A surface that mixes exposed prolines and tryptophans with charged side chains asks two things of an antibody: cover the nonpolar rings, and find partners for the charges. The target here, a DUF4262 domain-containing protein from Streptomyces, presents such a surface. Every structure and outcome below is computed, and none rests on a binding measurement.

Target: MVTVPPDEEGPGFAYTVGLWHSFRTPEVAMFGLDIHVMRTCLNTLGQRAAQGRTLSDGQRCTDVIAHHSLALKAVDPRWHRTFFGSAISFYRRPPFPVLEAVWPDREGHYLWQDESGHSYRKSQPWLWLEPAEHPVGVWTTPL

Starting antibody Fv: VH: EVQLQESGPSLVKPSQTLSLTCSVTGDSITGNSWSWIRKFPGNKLEYMGYIAFNGRAKYHPSLKSRISITRDTSKNQHYLQLSSVTTEDTATYYCANRKADYWGEGTLVTVSA VL: DIVLTQSPATLSVTPGDSVSLSCRASQSVDFFLHWYQQKSHESPRLLIKYAIILMSGIPSRFSGSGSGTDFTLSINSVETEDFGMYFCQQTYSYPRTFGGGTKLEIK

In silico complex, binder last:
Amino acid sequence: MVTVPPDEEGPGFAYTVGLWHSFRTPEVAMFGLDIHVMRTCLNTLGQRAAQGRTLSDGQRCTDVIAHHSLALKAVDPRWHRTFFGSAISFYRRPPFPVLEAVWPDREGHYLWQDESGHSYRKSQPWLWLEPAEHPVGVWTTPL
Amino acid sequence: EVQLQESGPSLVKPSQTLSLTCSVTGDSITGNSWSWIRKFPGNKLEYMGYIAFNGRAKYHPSLKSRISITRDTSKNQHYLQLSSVTTEDTATYYCANRKADYWGEGTLVTVSA
Amino acid sequence: DIVLTQSPATLSVTPGDSVSLSCRASQSVDFFLHWYQQKSHESPRLLIKYAIILMSGIPSRFSGSGSGTDFTLSINSVETEDFGMYFCQQTYSYPRTFGGGTKLEIK
Repeated sequence: MVTVPPDEEGPGFAYTVGLWHSFRTPEVAMFGLDIHVMRTCLNTLGQRAAQGRTLSDGQRCTDVIAHHSLALKAVDPRWHRTFFGSAISFYRRPPFPVLEAVWPDREGHYLWQDESGHSYRKSQPWLWLEPAEHPVGVWTTPL
Repeated sequence: EVQLQESGPSLVKPSQTLSLTCSVTGDSITGNSWSWIRKFPGNKLEYMGYIAFNGRAKYHPSLKSRISITRDTSKNQHYLQLSSVTTEDTATYYCANRKADYWGEGTLVTVSA
Repeated sequence: DIVLTQSPATLSVTPGDSVSLSCRASQSVDFFLHWYQQKSHESPRLLIKYAIILMSGIPSRFSGSGSGTDFTLSINSVETEDFGMYFCQQTYSYPRTFGGGTKLEIK
């Protein structure tokens, strides 16, 4: 488990390293919540994968975060160097599959729904889009 | 589960505009980018273009003078218009997400001279 | 435009044979190369993304290899449901392009 705390350049995030190696299930990443909450969520998803419950793009995962589902979205590997350096070091080269676990706002609306709040939308990147197609903001700031 | 379905006329006369609809169920179209792909007789595939999550479209250079891809987010649909068609535009037309891991069933459009 | 050249154009095999299908790019596409299967009267189905990642629900007899310009789709012990067209696609640069296809047919 790798955790990256929030800083001036963006919200914190966390991701797994080893799920693909050990269980042939994608790594899972999560953004924009309290680090301890994200660690708990990712540990729950990892345990389900270890027990044979496959994680895949398009799934909605219940009973991981209170009152809401997580939406699993396949990460475009153009993001790997930006966010997943420890996974690159572990696997030595891309590609390896990663899923982003996207959490909804308090009303149950996801990033892409018109009802979702402006502040909430900044908490999570759209890693299923290529970097060039991503909404401009904290996640796409040039180096 | 995401499902895509093409609809529109199966026969179009030369010089007319080909208009197709893609209806998407199981996800909101604003969360992704959506593409049109066609397969010619002889099994040649062409990626025609896409409409991005924000409503902007990008087209294959050979088509950009006569193609339009648009959407209606309230109906969860996106659309293809191809103007000034010729018999060379006869193909099976598919809608797909931009990654092309979800495809519609396809619709054959014949341009009859 | 990046040209993808698939070979052979047609491959005739007996069920149970193992086969390899080739896709060569006119310039490097890194690992942004994907494989599709299309059976008669069906839509294309994504088999392998990013050269080597097998899609969920695809039989383990399918595998991909390669990077850069030379890519291979391998099928161990071909089954009768495997015949049809196979296409490679690159998503490295615009415009996205497909190969000309390989027809896998039963001898």

Numbering is sequential along each chain. Antibody residues are marked heavy or light, and unmarked residues belong to the target.

Initially, the light chain covers Pro77 and the stretch from Pro94 to Pro97. The heavy chain meets Trp112, Trp126 and Trp128, and forms salt bridges with Lys73, Glu130 and Glu133. Each mutant is built on the best design so far, the incumbent, and compared with it.

## Mutant 1: heavy 30, light 32 and 50

Per the predictions, heavy T30F with light F32E and Y50T appears to compromise binding severely. No reliable pose emerges. The swaps remove heavy Thr30, which hydrogen-bonds to the Trp112 backbone, and two rings lying against Pro77. Aromatic faces suit proline, so losing them plausibly hurts, but no swap is isolated.

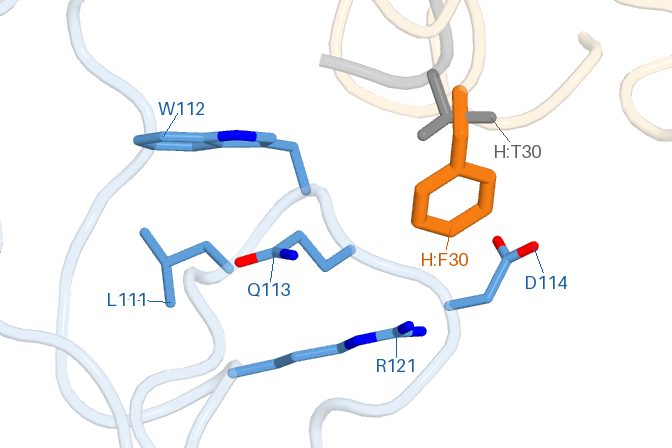
Heavy T30F near Leu111, Trp112 and Gln113, with the old side chain gray, the new one orange and target residues blue. Only one of the repeated predictions is pictured each time, with dashes for its possible hydrogen bonds; the description keeps to bonds found in a majority of the models.

## Mutant 2: light 95

Judged against the incumbent, light P95I confers improved predicted binding and is carried forward. Neither side chain at this CDR-L3 position makes lasting target contact. Elsewhere, heavy Phe53 gains His134, while light Arg96 approaches the like-charged Arg78. These shifts hardly explain the gain, though removing proline may let the loop settle differently.

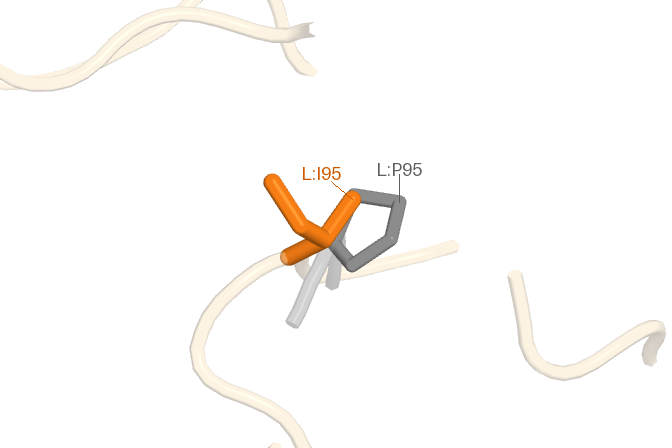
Light P95I, with no target residue close enough to be drawn.

## Mutant 3: heavy 53

With heavy F53N, the binder is expected to track the incumbent closely, and the swap is not kept. The CDR-H2 ring covers Trp126, Leu129, His134 and Pro135, whereas asparagine reaches only Leu129. A new hydrogen bond from heavy Ser33 to Glu133 may offset the lost packing.

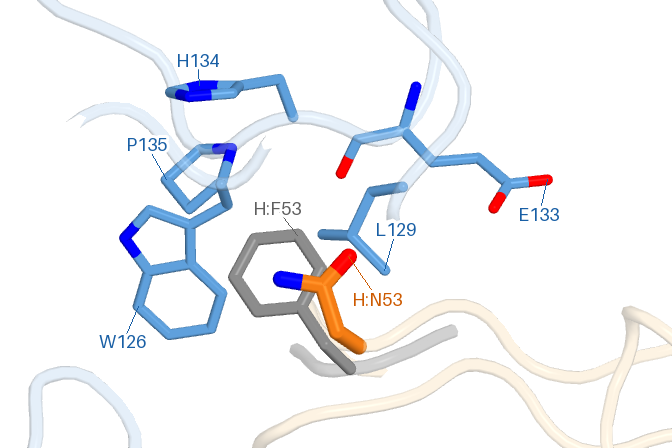
Heavy F53N beside Trp126, Leu129, His134 and Pro135.

## Mutant 4: heavy 31 and 32

In the model, heavy G31R with N32Y appears to weaken binding sharply. Heavy Gly31 in CDR-H1 bonds through its backbone to Trp128. Arginine loses that bond and lies against Trp112 and Lys73, putting two positive charges together. Heavy 32 goes from grazing Leu129 to grazing Lys73.

Heavy Asp27 also loses its Lys73 salt bridge, heavy Thr30 its Trp112 bond, and heavy Arg98 its packing on Glu133. Added bulk and repulsion probably displace the loop.

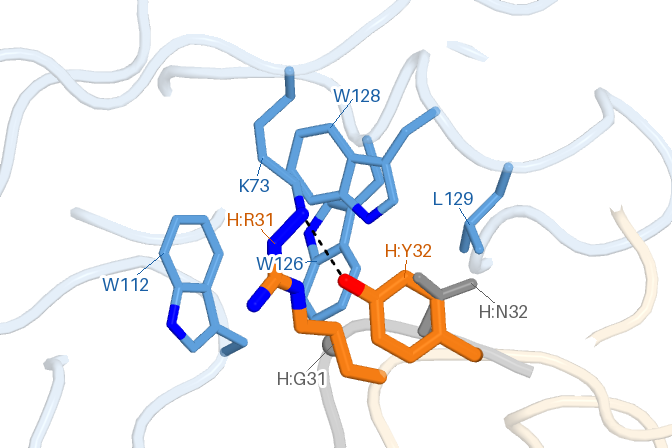
Heavy G31R and N32Y near Lys73, Trp112, Trp128 and Leu129.

## Mutant 5: heavy 31, light 31

Against the incumbent, heavy G31Y with light F31N confers greatly diminished predicted binding. No pose is trustworthy. Tyrosine may crowd the spot where glycine bonds to Trp128, while asparagine removes the CDR-L1 ring covering Pro77, Pro94 and Pro95. Either could be responsible.

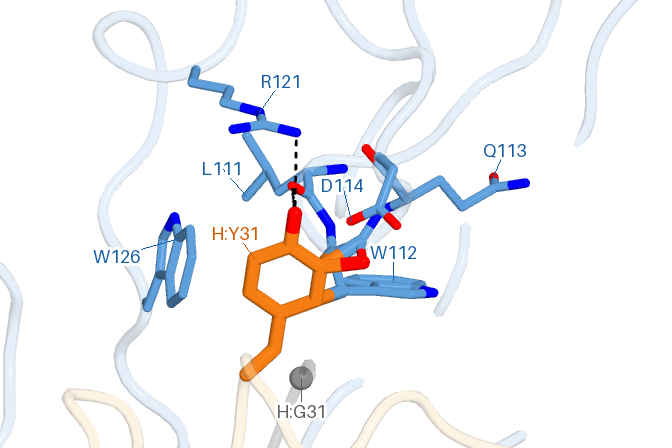
Heavy G31Y near Leu111, Trp112 and Trp126.

## Mutant 6: heavy 53, light 91

With heavy F53Y and light T91S included, the binder is predicted to outbind the incumbent, and both are kept. Tyrosine still covers Trp126, Leu129 and Pro135, though not His134. Serine preserves the backbone hydrogen bond to Arg78, and Pro94 passes from light Phe31 to light Ile52. Such modest changes leave the gain unexplained.

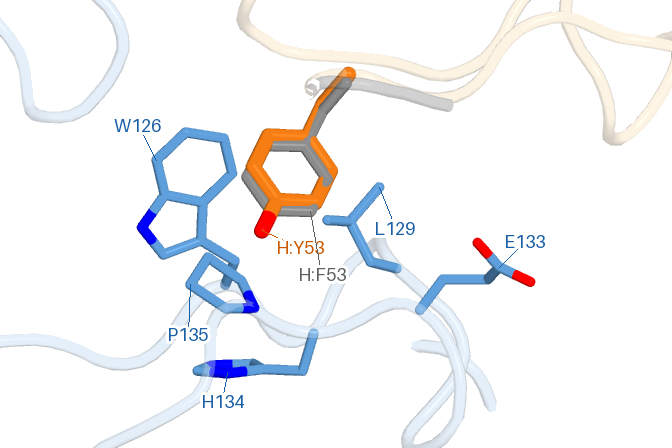
Heavy F53Y beside Trp126, Leu129 and Pro135.

## Mutant 7: heavy 53

Per the calculation, heavy Y53R appears to compromise binding drastically. The tyrosine's packing on Trp126, Leu129 and Pro135 gives way to no dependable pose at all. Since small, neutral asparagine is tolerated here, ring loss alone is an unlikely cause. A long, charged side chain probably suits this nonpolar patch poorly.

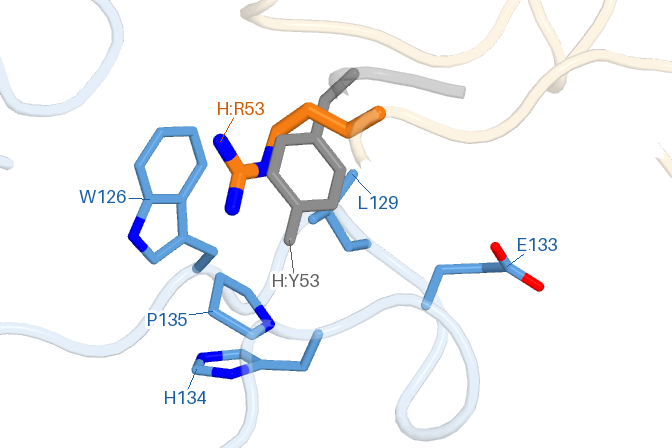
Heavy Y53R near Trp126, Leu129, Glu133 and Pro135.

## Mutant 8: heavy 33 and 99, light 94

Heavy S33N and K99R with light Y94R confer improved predicted binding over the incumbent, and all are carried forward. Heavy Ser33 merely brushes Leu129, whereas asparagine hydrogen-bonds to Glu133. Heavy Lys99 in CDR-H3 by now bonds to the Trp128 backbone. Arginine, with more hydrogen-bond donors, keeps that link, packs against Ala74, bonds to its backbone and forms a salt bridge with Asp57. Light 94 has no stable contact before or after.

Heavy Tyr102 adds a bond to the Asp57 backbone, heavy Arg98 loses Glu130, and Pro94 returns to light Phe31. Better pairing with the target's acids may help, but credit cannot be divided.

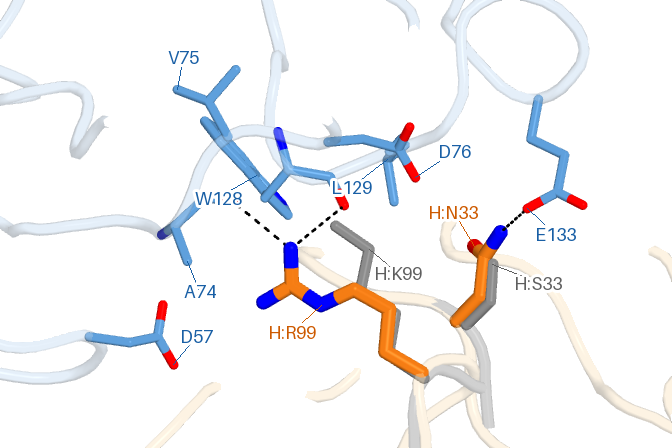
Heavy K99R and S33N near Asp57, Ala74, Trp128 and Glu133.

## Mutant 9: light 49

Carrying light K49S, the binder is expected to match the incumbent, which stays. This framework lysine only skims Ala74 and serine makes no regular contact, so there seems little to lose.

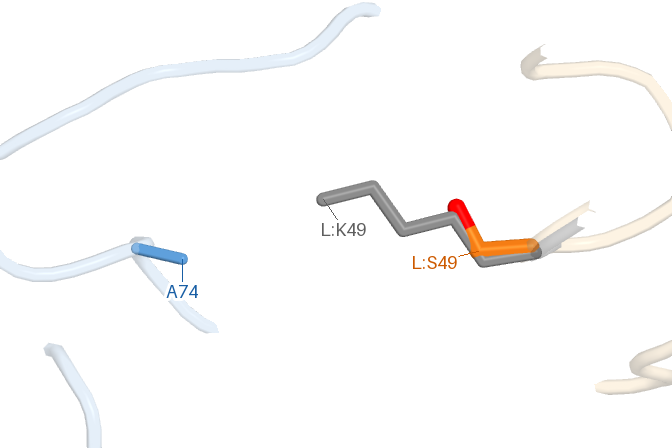
Light K49S near Ala74.

## Mutant 10: heavy 31

In the prediction, heavy G31A appears to be neutral and is not adopted. Alanine retains the backbone bond to Trp128 and adds contact with Trp112. A methyl group apparently fits, so glycine is not essential.

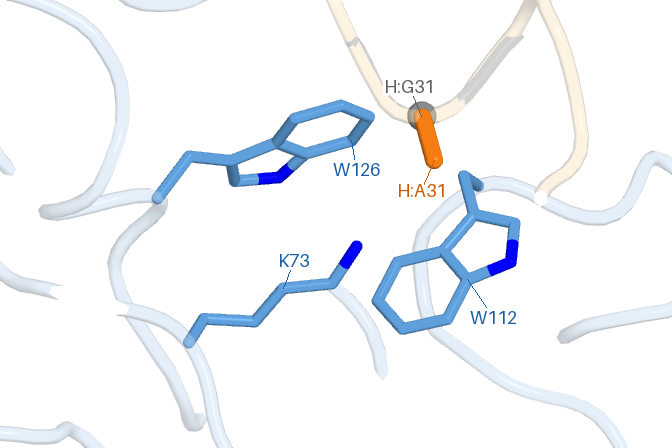
Heavy G31A near Lys73, Trp112 and Trp126.

## Mutant 11: heavy 31, light 92

Relative to the incumbent, heavy G31W with light Y92D confers much weaker predicted binding. Tryptophan keeps the Trp128 bond, packs against Leu111, Trp112 and Trp126, and bonds to the Trp112 backbone. Light 92 scarcely reaches Arg78 as either residue. These contacts do not explain the loss; strain from the large ring or removal of the light tyrosine might.

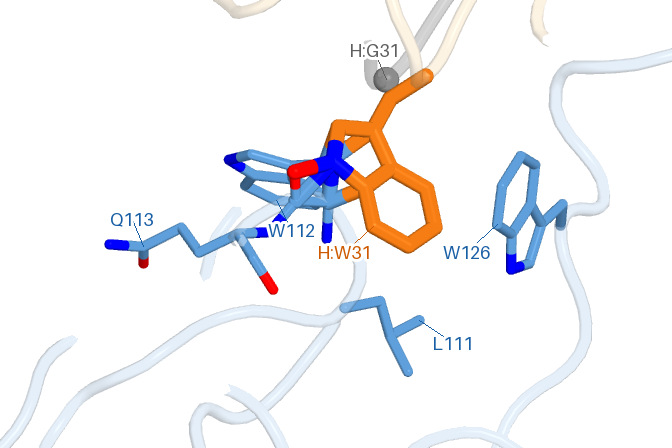
Heavy G31W beside Leu111, Trp112 and Trp126.

## Mutant 12: heavy 99

With heavy R99P, the binder is predicted to stay level with the incumbent, which is retained. Proline gives up the contacts with Asp57, Ala74 and Trp128, while heavy Arg98 regains its Glu130 salt bridge. That recovery may compensate, or heavy Arg99 may contribute less than its contacts suggest.

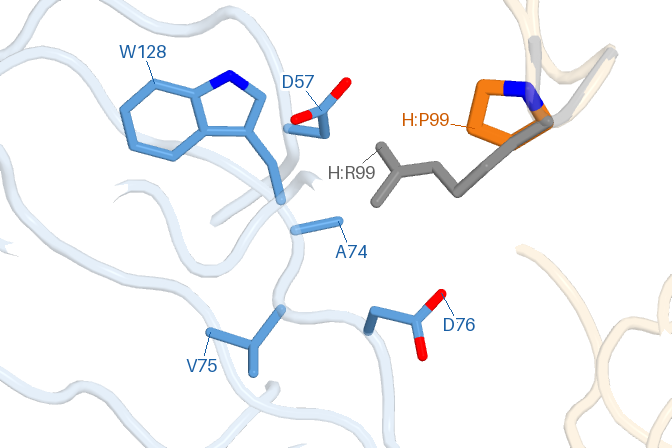
Heavy R99P near Asp57, Ala74 and Trp128.

## Mutant 13: heavy 30, 32 and 99

Per the model, heavy T30F, N32T and R99N together appear to compromise binding. Phenylalanine replaces the hydrogen bond to Trp112 with packing, and heavy 32 still just grazes Trp128 and Leu129. Heavy Asn99 loses the arginine's contacts as heavy Arg98 recovers Glu130. Proline makes that same trade without penalty, so suspicion leans toward the lost threonine.

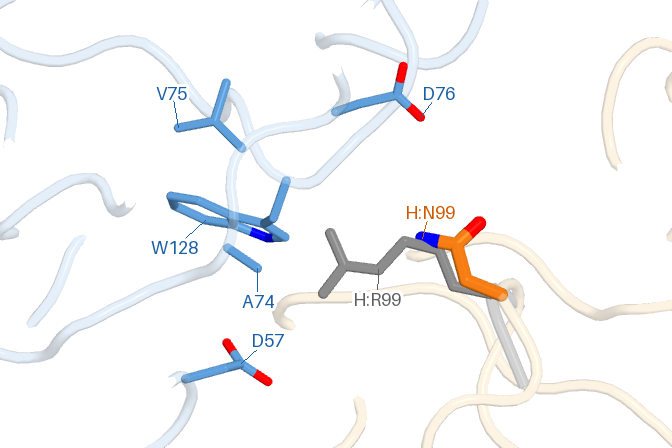
Heavy R99N near Asp57, Ala74 and Trp128.

## Mutant 14: heavy 31, 32 and 53

Judged against the incumbent, heavy G31S, N32D and Y53F confer no real change in predicted binding, and none is kept. Serine, like alanine, touches Trp112 and preserves the Trp128 bond. Heavy 32 remains peripheral. Phenylalanine covers the same residues as tyrosine, suggesting the hydroxyl matters little.

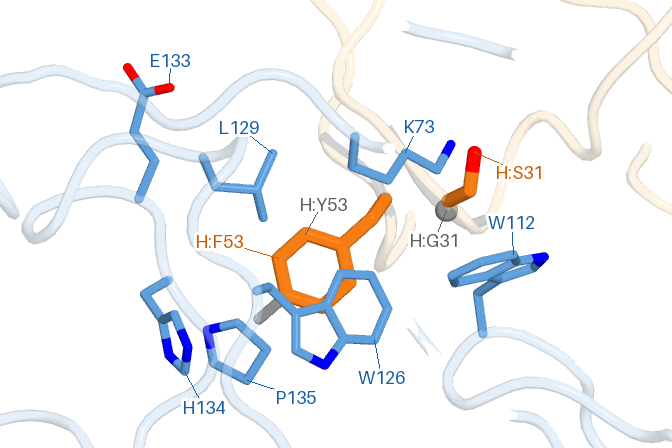
Heavy Y53F and G31S near Trp112, Trp126, Leu129 and Pro135.

## Mutant 15: heavy 30 and 102

As long as heavy T30I and Y102M are included, the binder is predicted to underperform the incumbent. Isoleucine touches Trp112 but has no hydroxyl to bond with it. Methionine loses the tyrosine's bonds to the side chain and backbone of Asp57. Heavy Arg98 regains Glu130 and Pro94 shifts to light Ile52, apparently too little to offset the lost hydrogen bonds.

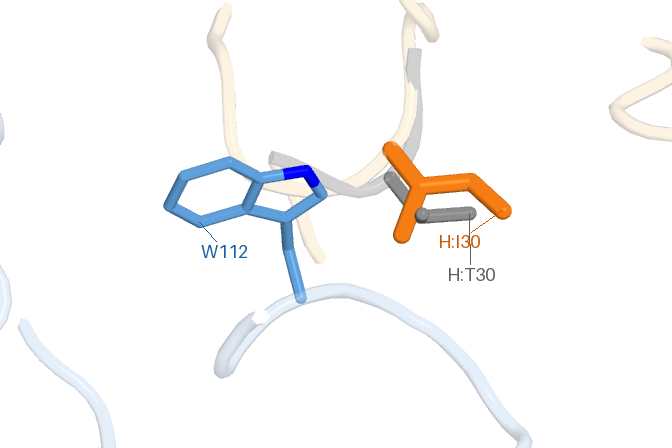
Heavy T30I beside Trp112.

## Mutant 16: heavy 98, light 50

In the calculation, heavy R98H with light Y50F appears to weaken binding. Histidine, shorter and mostly uncharged, loses the Glu133 salt bridge and barely reaches Glu130, although light Arg94 now pairs with Glu133. Light Phe50 still covers Pro77 and Pro95, making the heavy swap the likelier cause.

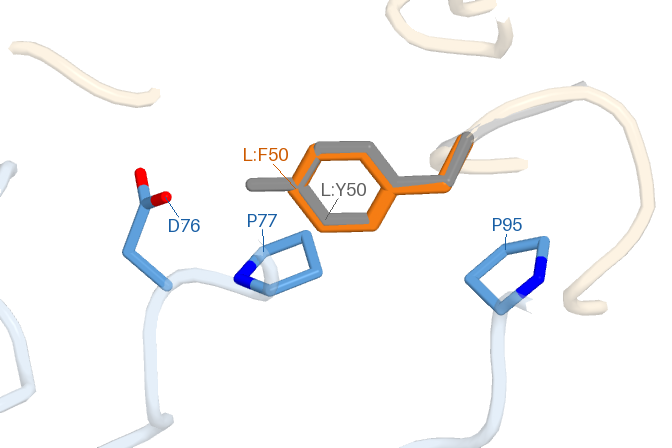
Light Y50F beside Asp76, Pro77 and Pro95.

## Mutant 17: heavy 53

Compared with the incumbent, heavy Y53W confers essentially unchanged predicted binding and is not adopted. Tryptophan keeps the packing on Trp126, Leu129 and Pro135 and adds a hydrogen bond to the Glu133 backbone. The patch seems to accept a larger ring without rewarding it.

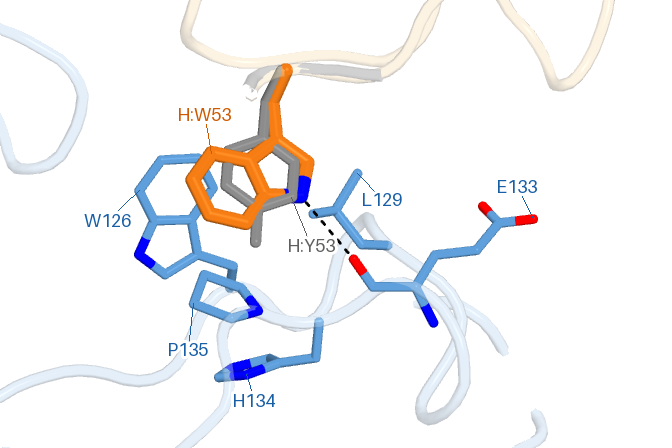
Heavy Y53W beside Trp126, Leu129, Glu133 and Pro135.

## The final design and the site

The best design is mutant 8, predicted to bind far better than the start, with a confidently modelled interface. It carries heavy S33N, F53Y and K99R, and light T91S, Y94R and P95I.

Final sequence: VH: EVQLQESGPSLVKPSQTLSLTCSVTGDSITGNNWSWIRKFPGNKLEYMGYIAYNGRAKYHPSLKSRISITRDTSKNQHYLQLSSVTTEDTATYYCANRRADYWGEGTLVTVSA VL: DIVLTQSPATLSVTPGDSVSLSCRASQSVDFFLHWYQQKSHESPRLLIKYAIILMSGIPSRFSGSGSGTDFTLSINSVETEDFGMYFCQQSYSRIRTFGGGTKLEIK

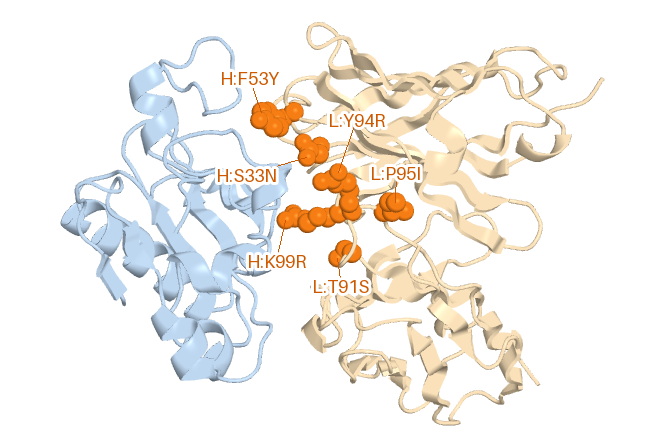
The final complex, with the target pale blue, the binder pale orange and side chains that differ from the start as orange spheres.

The predictions favor nonpolar cover for the target's prolines: rings at light 31, 32 and 50 around Pro77, with light Ile52 and Ile53 at Pro95. Heavy 53 suits an aromatic side chain over Trp126, Leu129 and Pro135, tolerates asparagine, and should not be arginine.

The favored polar arrangement surrounds Glu133 with heavy Asn33, Tyr50 and Arg98, and pairs Glu130 with light Arg96 and Lys73 with heavy Asp27. It keeps hydroxyls at heavy 30 and 102 for the Trp112 backbone and Asp57. Heavy 99 is more forgiving, and light Ile95 is preferred to proline despite making no lasting contact.

Keep heavy 31 small, as glycine, alanine or serine. Avoid bulk there, positive charge beside Lys73, and stripping rings from the proline patch, bearing in mind that these cautions come from combined swaps. Extra contacts alone are no sign of better predicted binding.